# Fitting a nanobody to a bacterial DUF86 protein

Let's begin with an aspartate. It sits on a helix of our target, a bacterial DUF86 domain-containing protein, and carries a negative charge right beside a hydrophobic strip of leucines and isoleucine.

Here is the target: MLAPRDLQYLLDILISAKLALNYVSRSSWSSFVEDVQLQDSVIRRLEVIGEAERRLSERTRVSLSRIPFIMMRNRIIHEYDKIVLEVVWDTVQQDLPTLVESLEKVLPAQEPEEQSYY

And here is our starting nanobody: QLQLVESGGGLVQAGGSLRLSCTASGRPELIGWFRQGPGKEREFVALIFVPLGITYYADSVKGRFTISRDNAKNTLYLQMNSLKSEDTAVYYCAAPDDDGLVLSDVKYWGKGTRVTVSS

Predicted structure:
């Protein structure tokens, strides 16, 4: 059983990972490098993911040890006050799909049912 | 600046149903319900993430509660069925700001609506 606050952190990880994947879904590396607004949006999502991963309780980390959380593999940190775009891009392309898939297996998600009352 | 107003709370017997409503002054992309029971910390209940049309539920309410949204009225609903005494709480509509989209850092809260489930 997840603690209530850990559930919120796991959902933040999942939602921001899906957002980052969606933001770049129609981009190439070359278009990504040229689009500062897209870069900032993706970096923001990775920062949310990293912070939420850091806030997970030790008990939850142990019980979810099979989840490939990204904070140990990638440092979305400034090196000499500079973001490394290749690391950002590679994290989204290589790591986030597996993270999303793994989290969806353990989170109580329900497929959406939209209703419009037009 | 987002304003959230809940309604629909009340007294209901165990096994009964209630439908909560939340009207929003804007169009938050991530919005949901939290609750705080007597002597407990506020806890997550359900959310909807509008851009992807995805809903999530706390384990304690899954299968009993349904979150939905009426686009025409800009209104969020929480249908609560098979209510138990442990569902007694003040229920809050809540949203982060759209720039953050961080559920663990909610910026906007409604005033709450009380649900009491009697046995």
């Amino acid at each position: 059983m997840l603690a209530p606050r850990d559930l919120q952190y796991l959902l933040d990880i999942l939602i921001s990972a899906k957002l980052a994947l969606n933001y770049v879904s129609r981009s190439s590396w070359s278009s990504f490098v040229e689009d500062v607004q897209l870069q900032d949006s993706v970096i923001r999502r990775l920062e949310v993911i990293g912070e939420a991963e850091r806030r997970l309780s030790e008990r939850t980390r142990v019980s979810l040890s099979r989840i490939p959380f990204i904070m140990m593999r990638n440092r979305i940190i400034h090196e000499y006050d500079k973001i490394v775009l290749e690391v950002v891009w590679d994290t989204v392309q290589q790591d986030l799909p597996t993270l999303v898939e793994s989290l969806e297996k353990v989170l109580p998600a329900q497929e959406p049912e939209e209703q419009s009352y037009y | 600046q987002l304003q959230l107003v809940e309604s629909g709370g009340g007294l209901v017997q165990a096994g009964g149903s209630l439908r909560l409503s939340c009207t929003a002054s804007g169009r938050p992309e991530l919005i949901g319900w939290f609750r705080q029971g007597p002597g407990k910390e506020r806890e997550f209940v359900a959310l909807i993430f509008v851009p992807l049309g995805i809903t999530y539920y706390a384990d304690s309410v899954k299968g009993r509660f349904t979150i939905s949204r009426d686009n025409a009225k800009n209104t969020l609903y929480l249908q609560m069925n098979s209510l138990k005494s442990e569902d007694t709480a003040v229920y809050y509509c809540a949203a982060p700001d759209d720039d953050g989209l961080v559920l663990s850092d909610v910026k906007y809260w409604g005033k709450g609506t009380r649900v009491t489930v009697s046995s």

Every structure and binding effect we discuss is computed, and none is measured. Numbering runs sequentially along each chain, without an antibody scheme.

That aspartate is target D12, and it accepts hydrogen bonds from binder L103 and S104. Nearby, binder L30, F44, F49 and Y56 cover the strip formed by target L11, L14, I15 and L19. We build each variant on the best design so far, the reference, and judge it against that design.

## L103I

L103I is predicted to strengthen binding and gives us a new reference. Like leucine, isoleucine rests against target Q8 and L11 while its backbone hydrogen-bonds to D12. The unchanged contacts don't explain the gain.

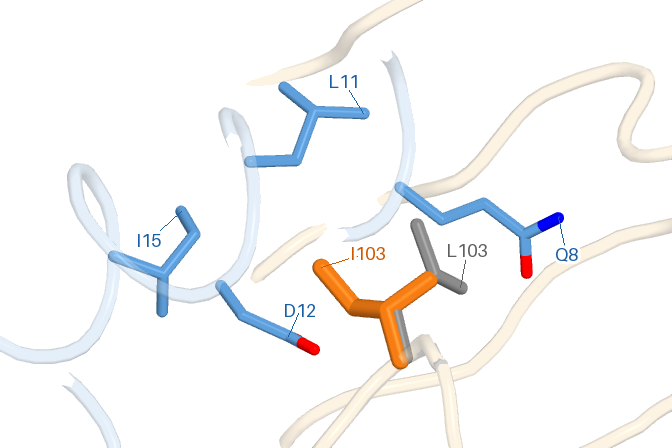
Binder L103I, old side chain in gray and new in orange, with target Q8, L11, D12 and I15 in blue. Each close-up shows one of several predicted models, with close polar atoms joined by dashes; some don't hold up in repeat predictions, and the text doesn't count them.

## V102P

With V102P, the nanobody is far less likely to bind, by the model, so valine stays. Valine touches target V48, whereas the proline variant cannot be placed reliably. Proline restricts the backbone and may distort the loop approaching target D12.

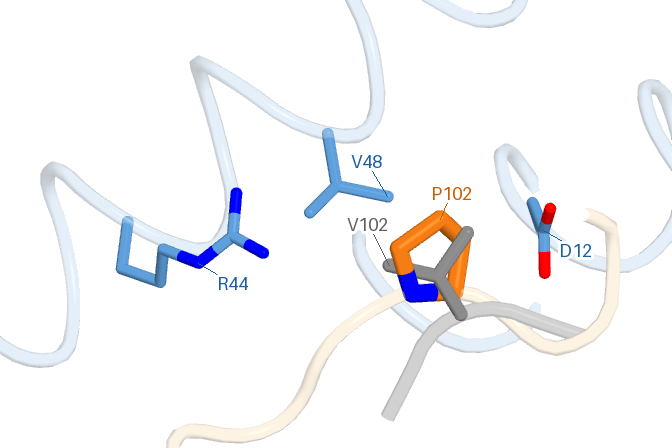
V102P with target D12, R44 and V48.

## I54D

I54D is predicted to bind more tightly, and we keep it. Isoleucine lies against target K18 and A109. Aspartate still touches A109 but forms a salt bridge with K18, suggesting that this lysine is better met by an opposite charge than by hydrocarbon alone.

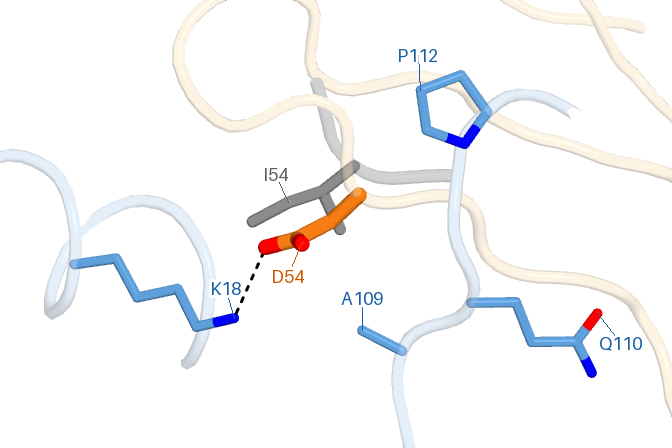
I54D with target K18, A109, Q110 and P112.

## T55W

T55W scores about level with the reference, so we retain threonine. Tryptophan gives up threonine's side-chain hydrogen bond to the backbone of target Q110 and leans on P112 instead. The bond between the two backbones survives, and the trade appears even.

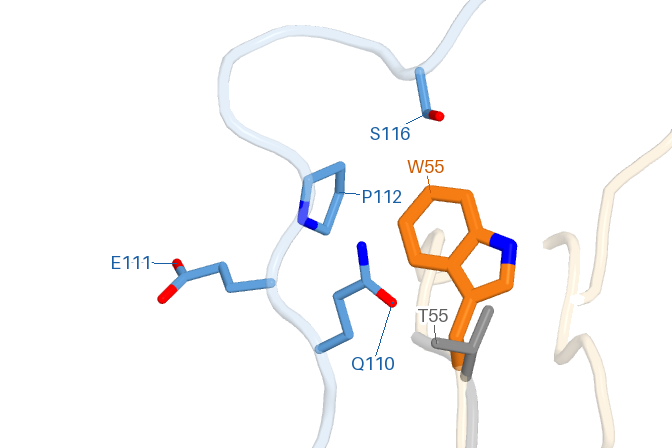
T55W beside target Q110, E111, P112 and S116.

## L101V

L101V is expected to be a much weaker binder, and leucine stays. Both side chains touch target L19, so the contacts alone don't account for the drop. Perhaps the shorter valine, branching close to the backbone, fits this loop poorly.

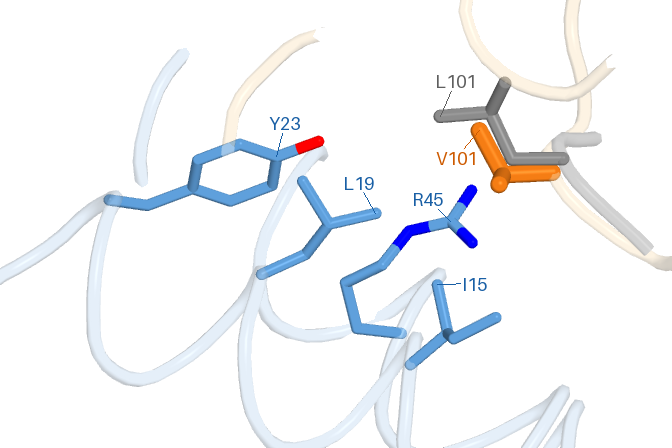
L101V with target I15, L19, Y23 and R45.

## T55I

T55I leaves predicted binding essentially unchanged and is not carried forward. Again, contact with target P112 replaces the side-chain hydrogen bond to Q110, while binder Y56 picks up target P108. All three residues tried here keep the backbone pairing with Q110, which probably matters more than the side chain.

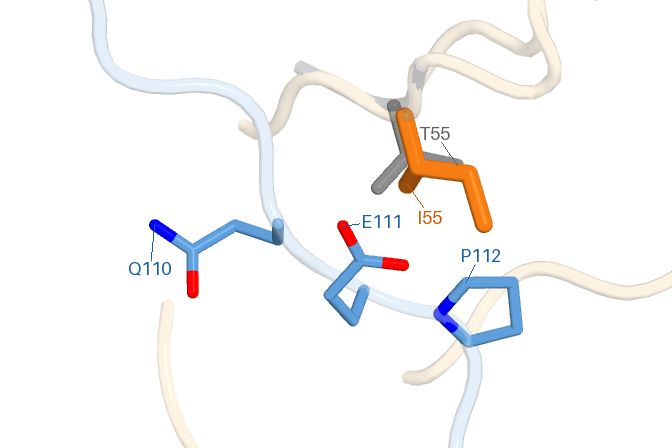
T55I beside target Q110, E111 and P112.

## V50W/D99G/I103L

Together, V50W/D99G/I103L score below the reference, and we keep none of them. Binder position 50 has no lasting target contact before or after. Glycine 99 preserves the backbone hydrogen bond to target R45, and leucine 103 keeps Q8 and D12 while touching L11, a contact that comes and goes with isoleucine. Undoing L103I plausibly contributes, but we cannot separate the three mutations.

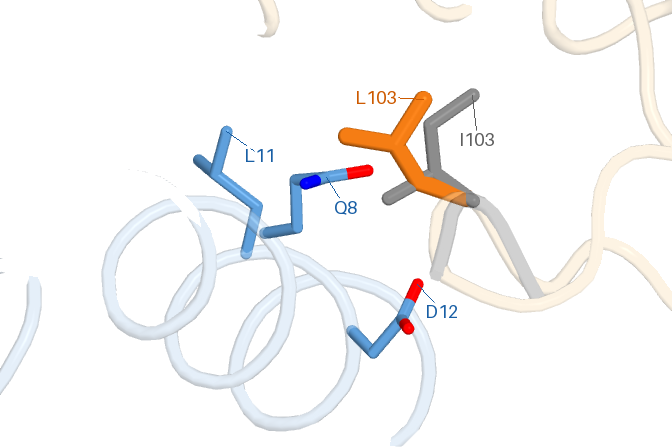
The I103L mutation with target Q8, L11 and D12.

## V102S/I103L/S104A

V102S/I103L/S104A is predicted to weaken binding greatly, so the reference stands. Serine 102 exchanges contact with target V48 for a hydrogen bond to D12, while alanine 104 loses the side-chain bond to D12 and the contact with Q8. Leucine 103 again touches target L11, and binder L101 shifts from target L19 to R45. The new hydrogen bond apparently cannot offset the other changes, though no single mutation can be blamed.

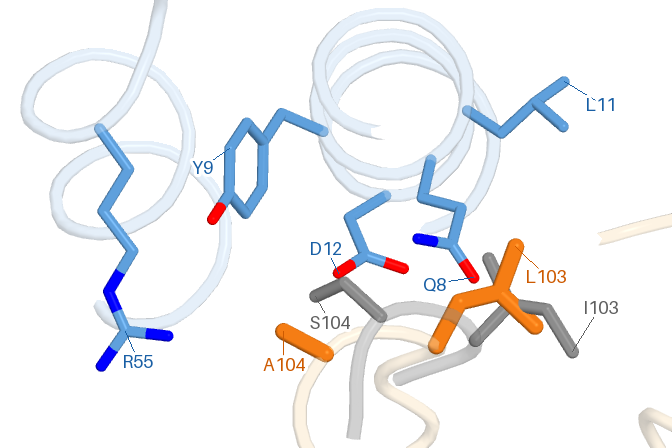
S104A and I103L with target Q8, Y9, L11, D12 and R55.

## V102Y

V102Y scores far below the reference and is set aside. Valine sits against target V48, but with tyrosine we get no trustworthy arrangement of the complex. The rigid ring may be hard to accommodate, though we have no contacts to confirm that.

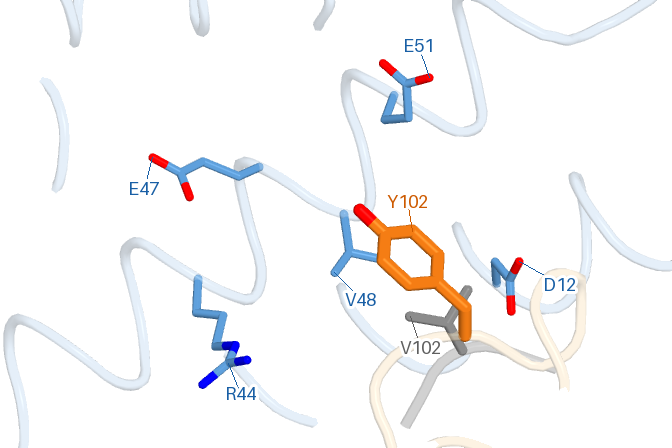
V102Y with target D12, R44, E47, V48 and E51.

## F49L

F49L is expected to be a stronger binder and becomes the reference. Leucine covers target I15 and L19, just as phenylalanine does. Around it, binder L52 reaches target N22, binder L101 moves from target L19 to R45, and the backbone of binder S104 bonds to target R5. A smaller hydrophobic residue may let its neighbors settle more comfortably against the helix.

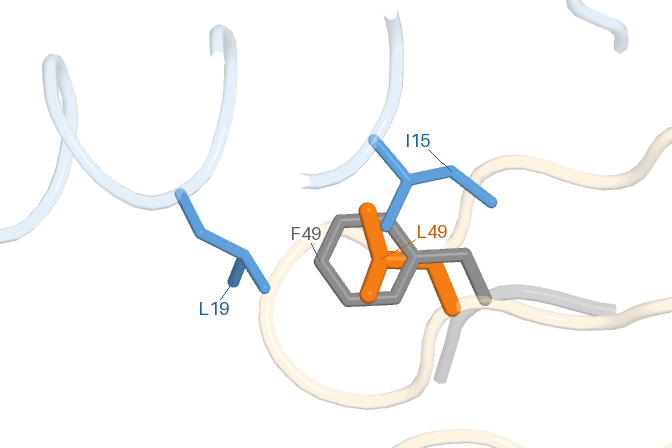
F49L with target I15 and L19.

## S104R

S104R is predicted to bind more weakly, so serine stays. Serine holds target D12 through both backbone and hydroxyl. Arginine keeps the backbone bond but loses the side-chain one, along with contacts to target R5 and Q8. It also brings its positive charge close to target R55, where we would expect repulsion.

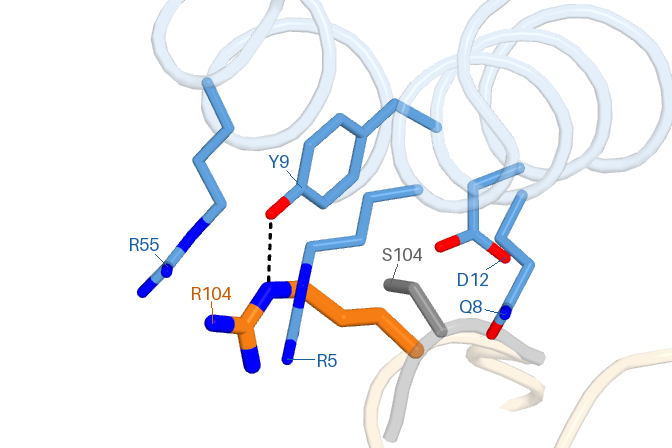
S104R with target R5, Q8, Y9, D12 and R55.

## D54E

D54E scores about the same as the reference, and aspartate remains. Glutamate preserves the salt bridge with target K18 but leaves A109. Elsewhere, gains and losses mix: binder T55 adds a backbone bond to target E111, for example, while binder F44 loses target L7 and Q8. The charge seems more important than the length.

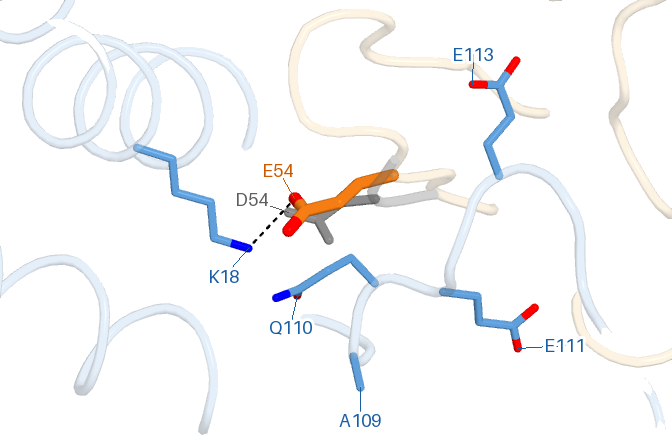
D54E with target K18, A109, Q110, E111 and E113.

## S104H

By the model, S104H is much less likely to bind, and we drop it. Histidine still hydrogen-bonds to target D12 and touches Y9, but loses R5 and Q8. Farther away, binder D54 leaves target A109, and binder T55 loses its backbone pairing with target Q110. The ring may be nudging the whole nanobody out of position.

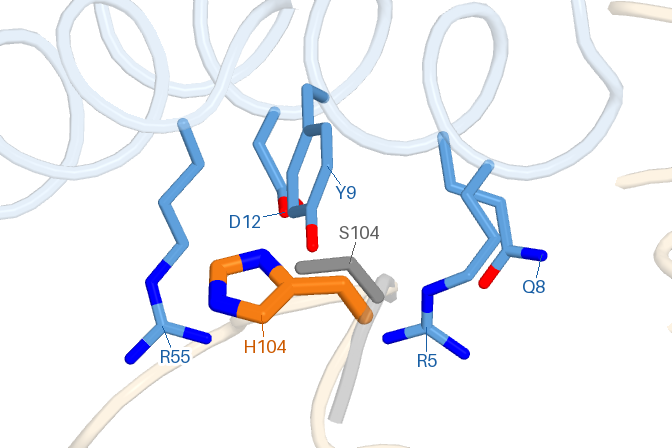
S104H with target R5, Q8, Y9, D12 and R55.

## L30V

L30V is predicted to weaken binding, so we stay with leucine. Leucine rests on target I15, whereas valine only grazes I15 and L19. Among other shifts, binder E29 gains a hydrogen bond to target Y23, and binder G100 loses its bond to target R45. Valine is probably too short to cover the hydrophobic strip.

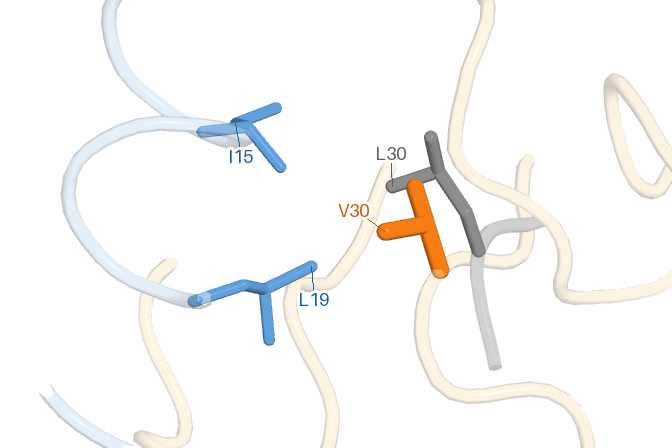
L30V with target I15 and L19.

## S104N

S104N scores below the reference and is not kept. Asparagine retains the bonds to target D12 and adds hydrogen bonds to Q8, although the backbone bond to R5 disappears. So extra hydrogen bonds need not help; serine's compact fit may be worth more.

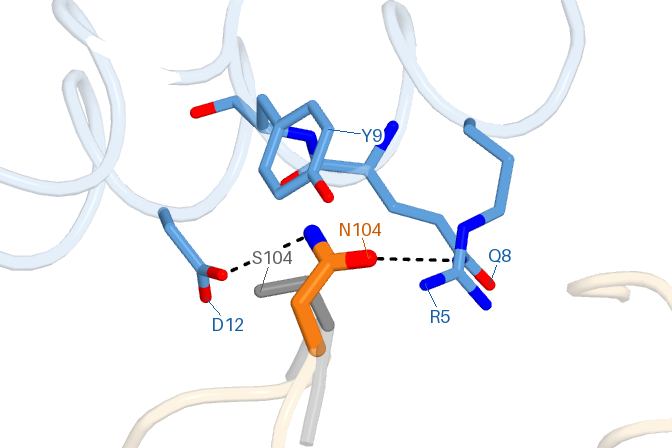
S104N with target R5, Q8, Y9 and D12.

## L101N

L101N is expected to be a weaker binder, and the reference is unchanged. Leucine lies along target R45, while asparagine touches L19 instead, and binder S104 loses its bond to target R5. A polar amide is likely a poor substitute for hydrocarbon here.

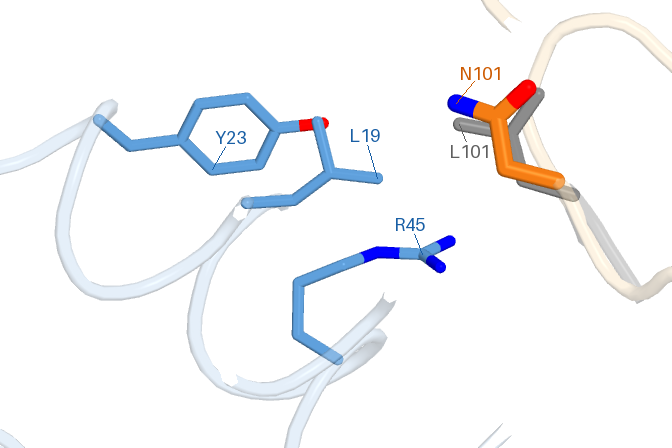
L101N with target L19, Y23 and R45.

## L101D

L101D is predicted to bind far more weakly, so leucine stays again. Aspartate keeps contact with target R45 and even forms a salt bridge with it, but backbone bonds from binder D99 to target R45 and from binder S104 to target R5 are lost. Stripping water from a charge in this partly hydrophobic spot may cost more than the bridge returns.

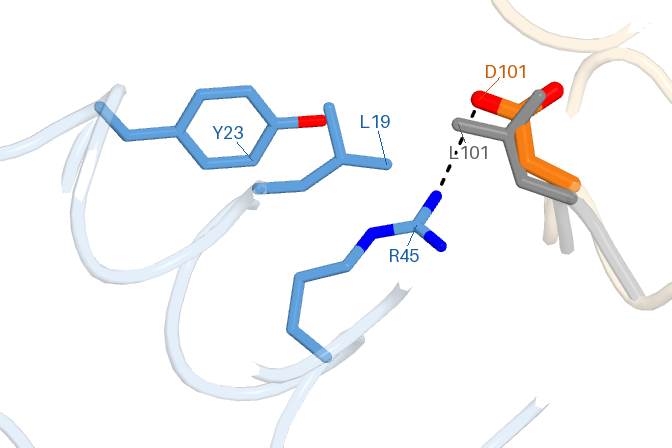
L101D with target L19, Y23 and R45.

## G100W/V102K/D105E

G100W/V102K/D105E is predicted to strengthen binding, and all three mutations enter the reference. Tryptophan keeps glycine's backbone bond to target R45 and adds packing against R44 and V48. Lysine maintains valine's contact with target V48, presumably through its flexible hydrocarbon stem. Glutamate forms a salt bridge with target R55, where the shorter aspartate has no stable contact. The credit belongs to the set.

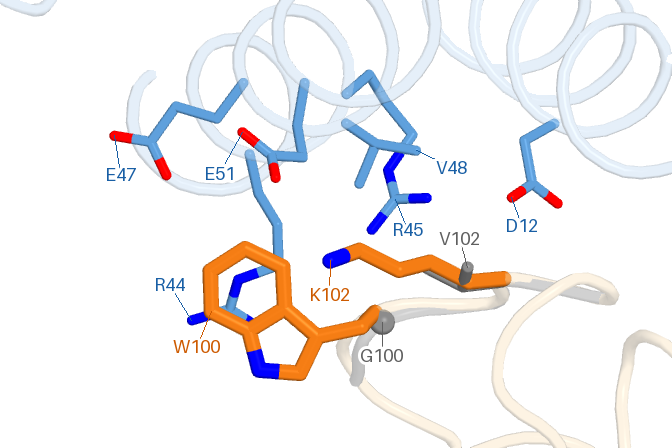
G100W and V102K with target D12, R44, R45, E47, V48 and E51.

## S104Y

S104Y scores below the reference, and we retain serine. Tyrosine reaches target E51, A52 and R55, hydrogen-bonding to E51, but gives up Q8 and the side-chain bond to D12. Binder E105 also loses its bridge to target R55, and binder W100 leaves target V48. The large ring seems to make its contacts at its neighbors' expense.

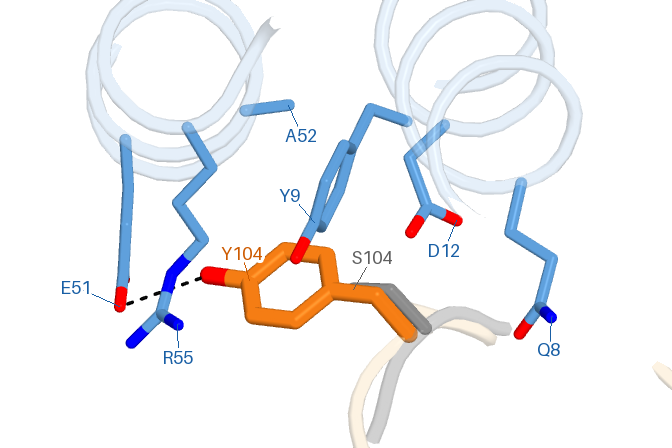
S104Y with target Q8, Y9, D12, E51, A52 and R55.

## The resulting design

Our best design carries F49L/I54D/G100W/V102K/L103I/D105E. It scores far above the start, and its interface is modelled with confidence.

Here is its sequence: QLQLVESGGGLVQAGGSLRLSCTASGRPELIGWFRQGPGKEREFVALILVPLGDTYYADSVKGRFTISRDNAKNTLYLQMNSLKSEDTAVYYCAAPDDDWLKISEVKYWGKGTRVTVSS

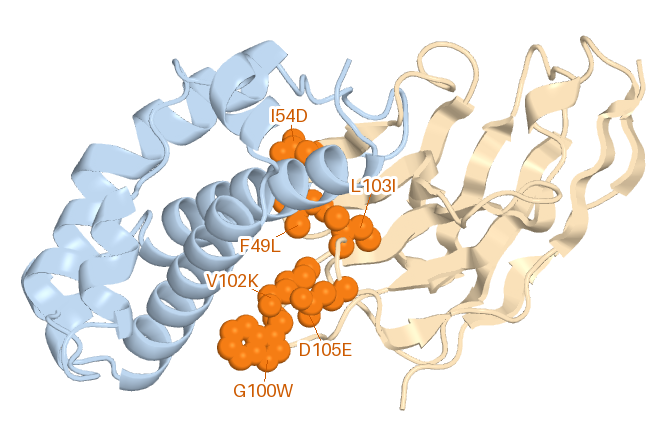
The whole complex, with the target in pale blue, the binder in pale orange and side chains that differ from the start as orange spheres.

## What this target wants

At target D12, the predictions favor backbone hydrogen bonds from binder positions 103 and 104, with isoleucine at 103 and a small serine at 104. Along the hydrophobic strip and toward target R45, they favor leucines at binder positions 30, 49 and 101. Binder F44 and Y56 also cover the strip, though neither is varied here.

Around the edges, they favor an acid at binder position 54 facing target K18, while binder position 55 tolerates different side chains as its backbone pairs with target Q110. Binder W100, K102 and E105 are favored as a group, facing target R44, V48 and R55.

As for what to avoid in the binder, the predictions argue against shortening 30 or 101 to valine, making 101 polar or acidic, placing proline or tyrosine at 102, and enlarging 104, even when the new side chain offers extra contacts.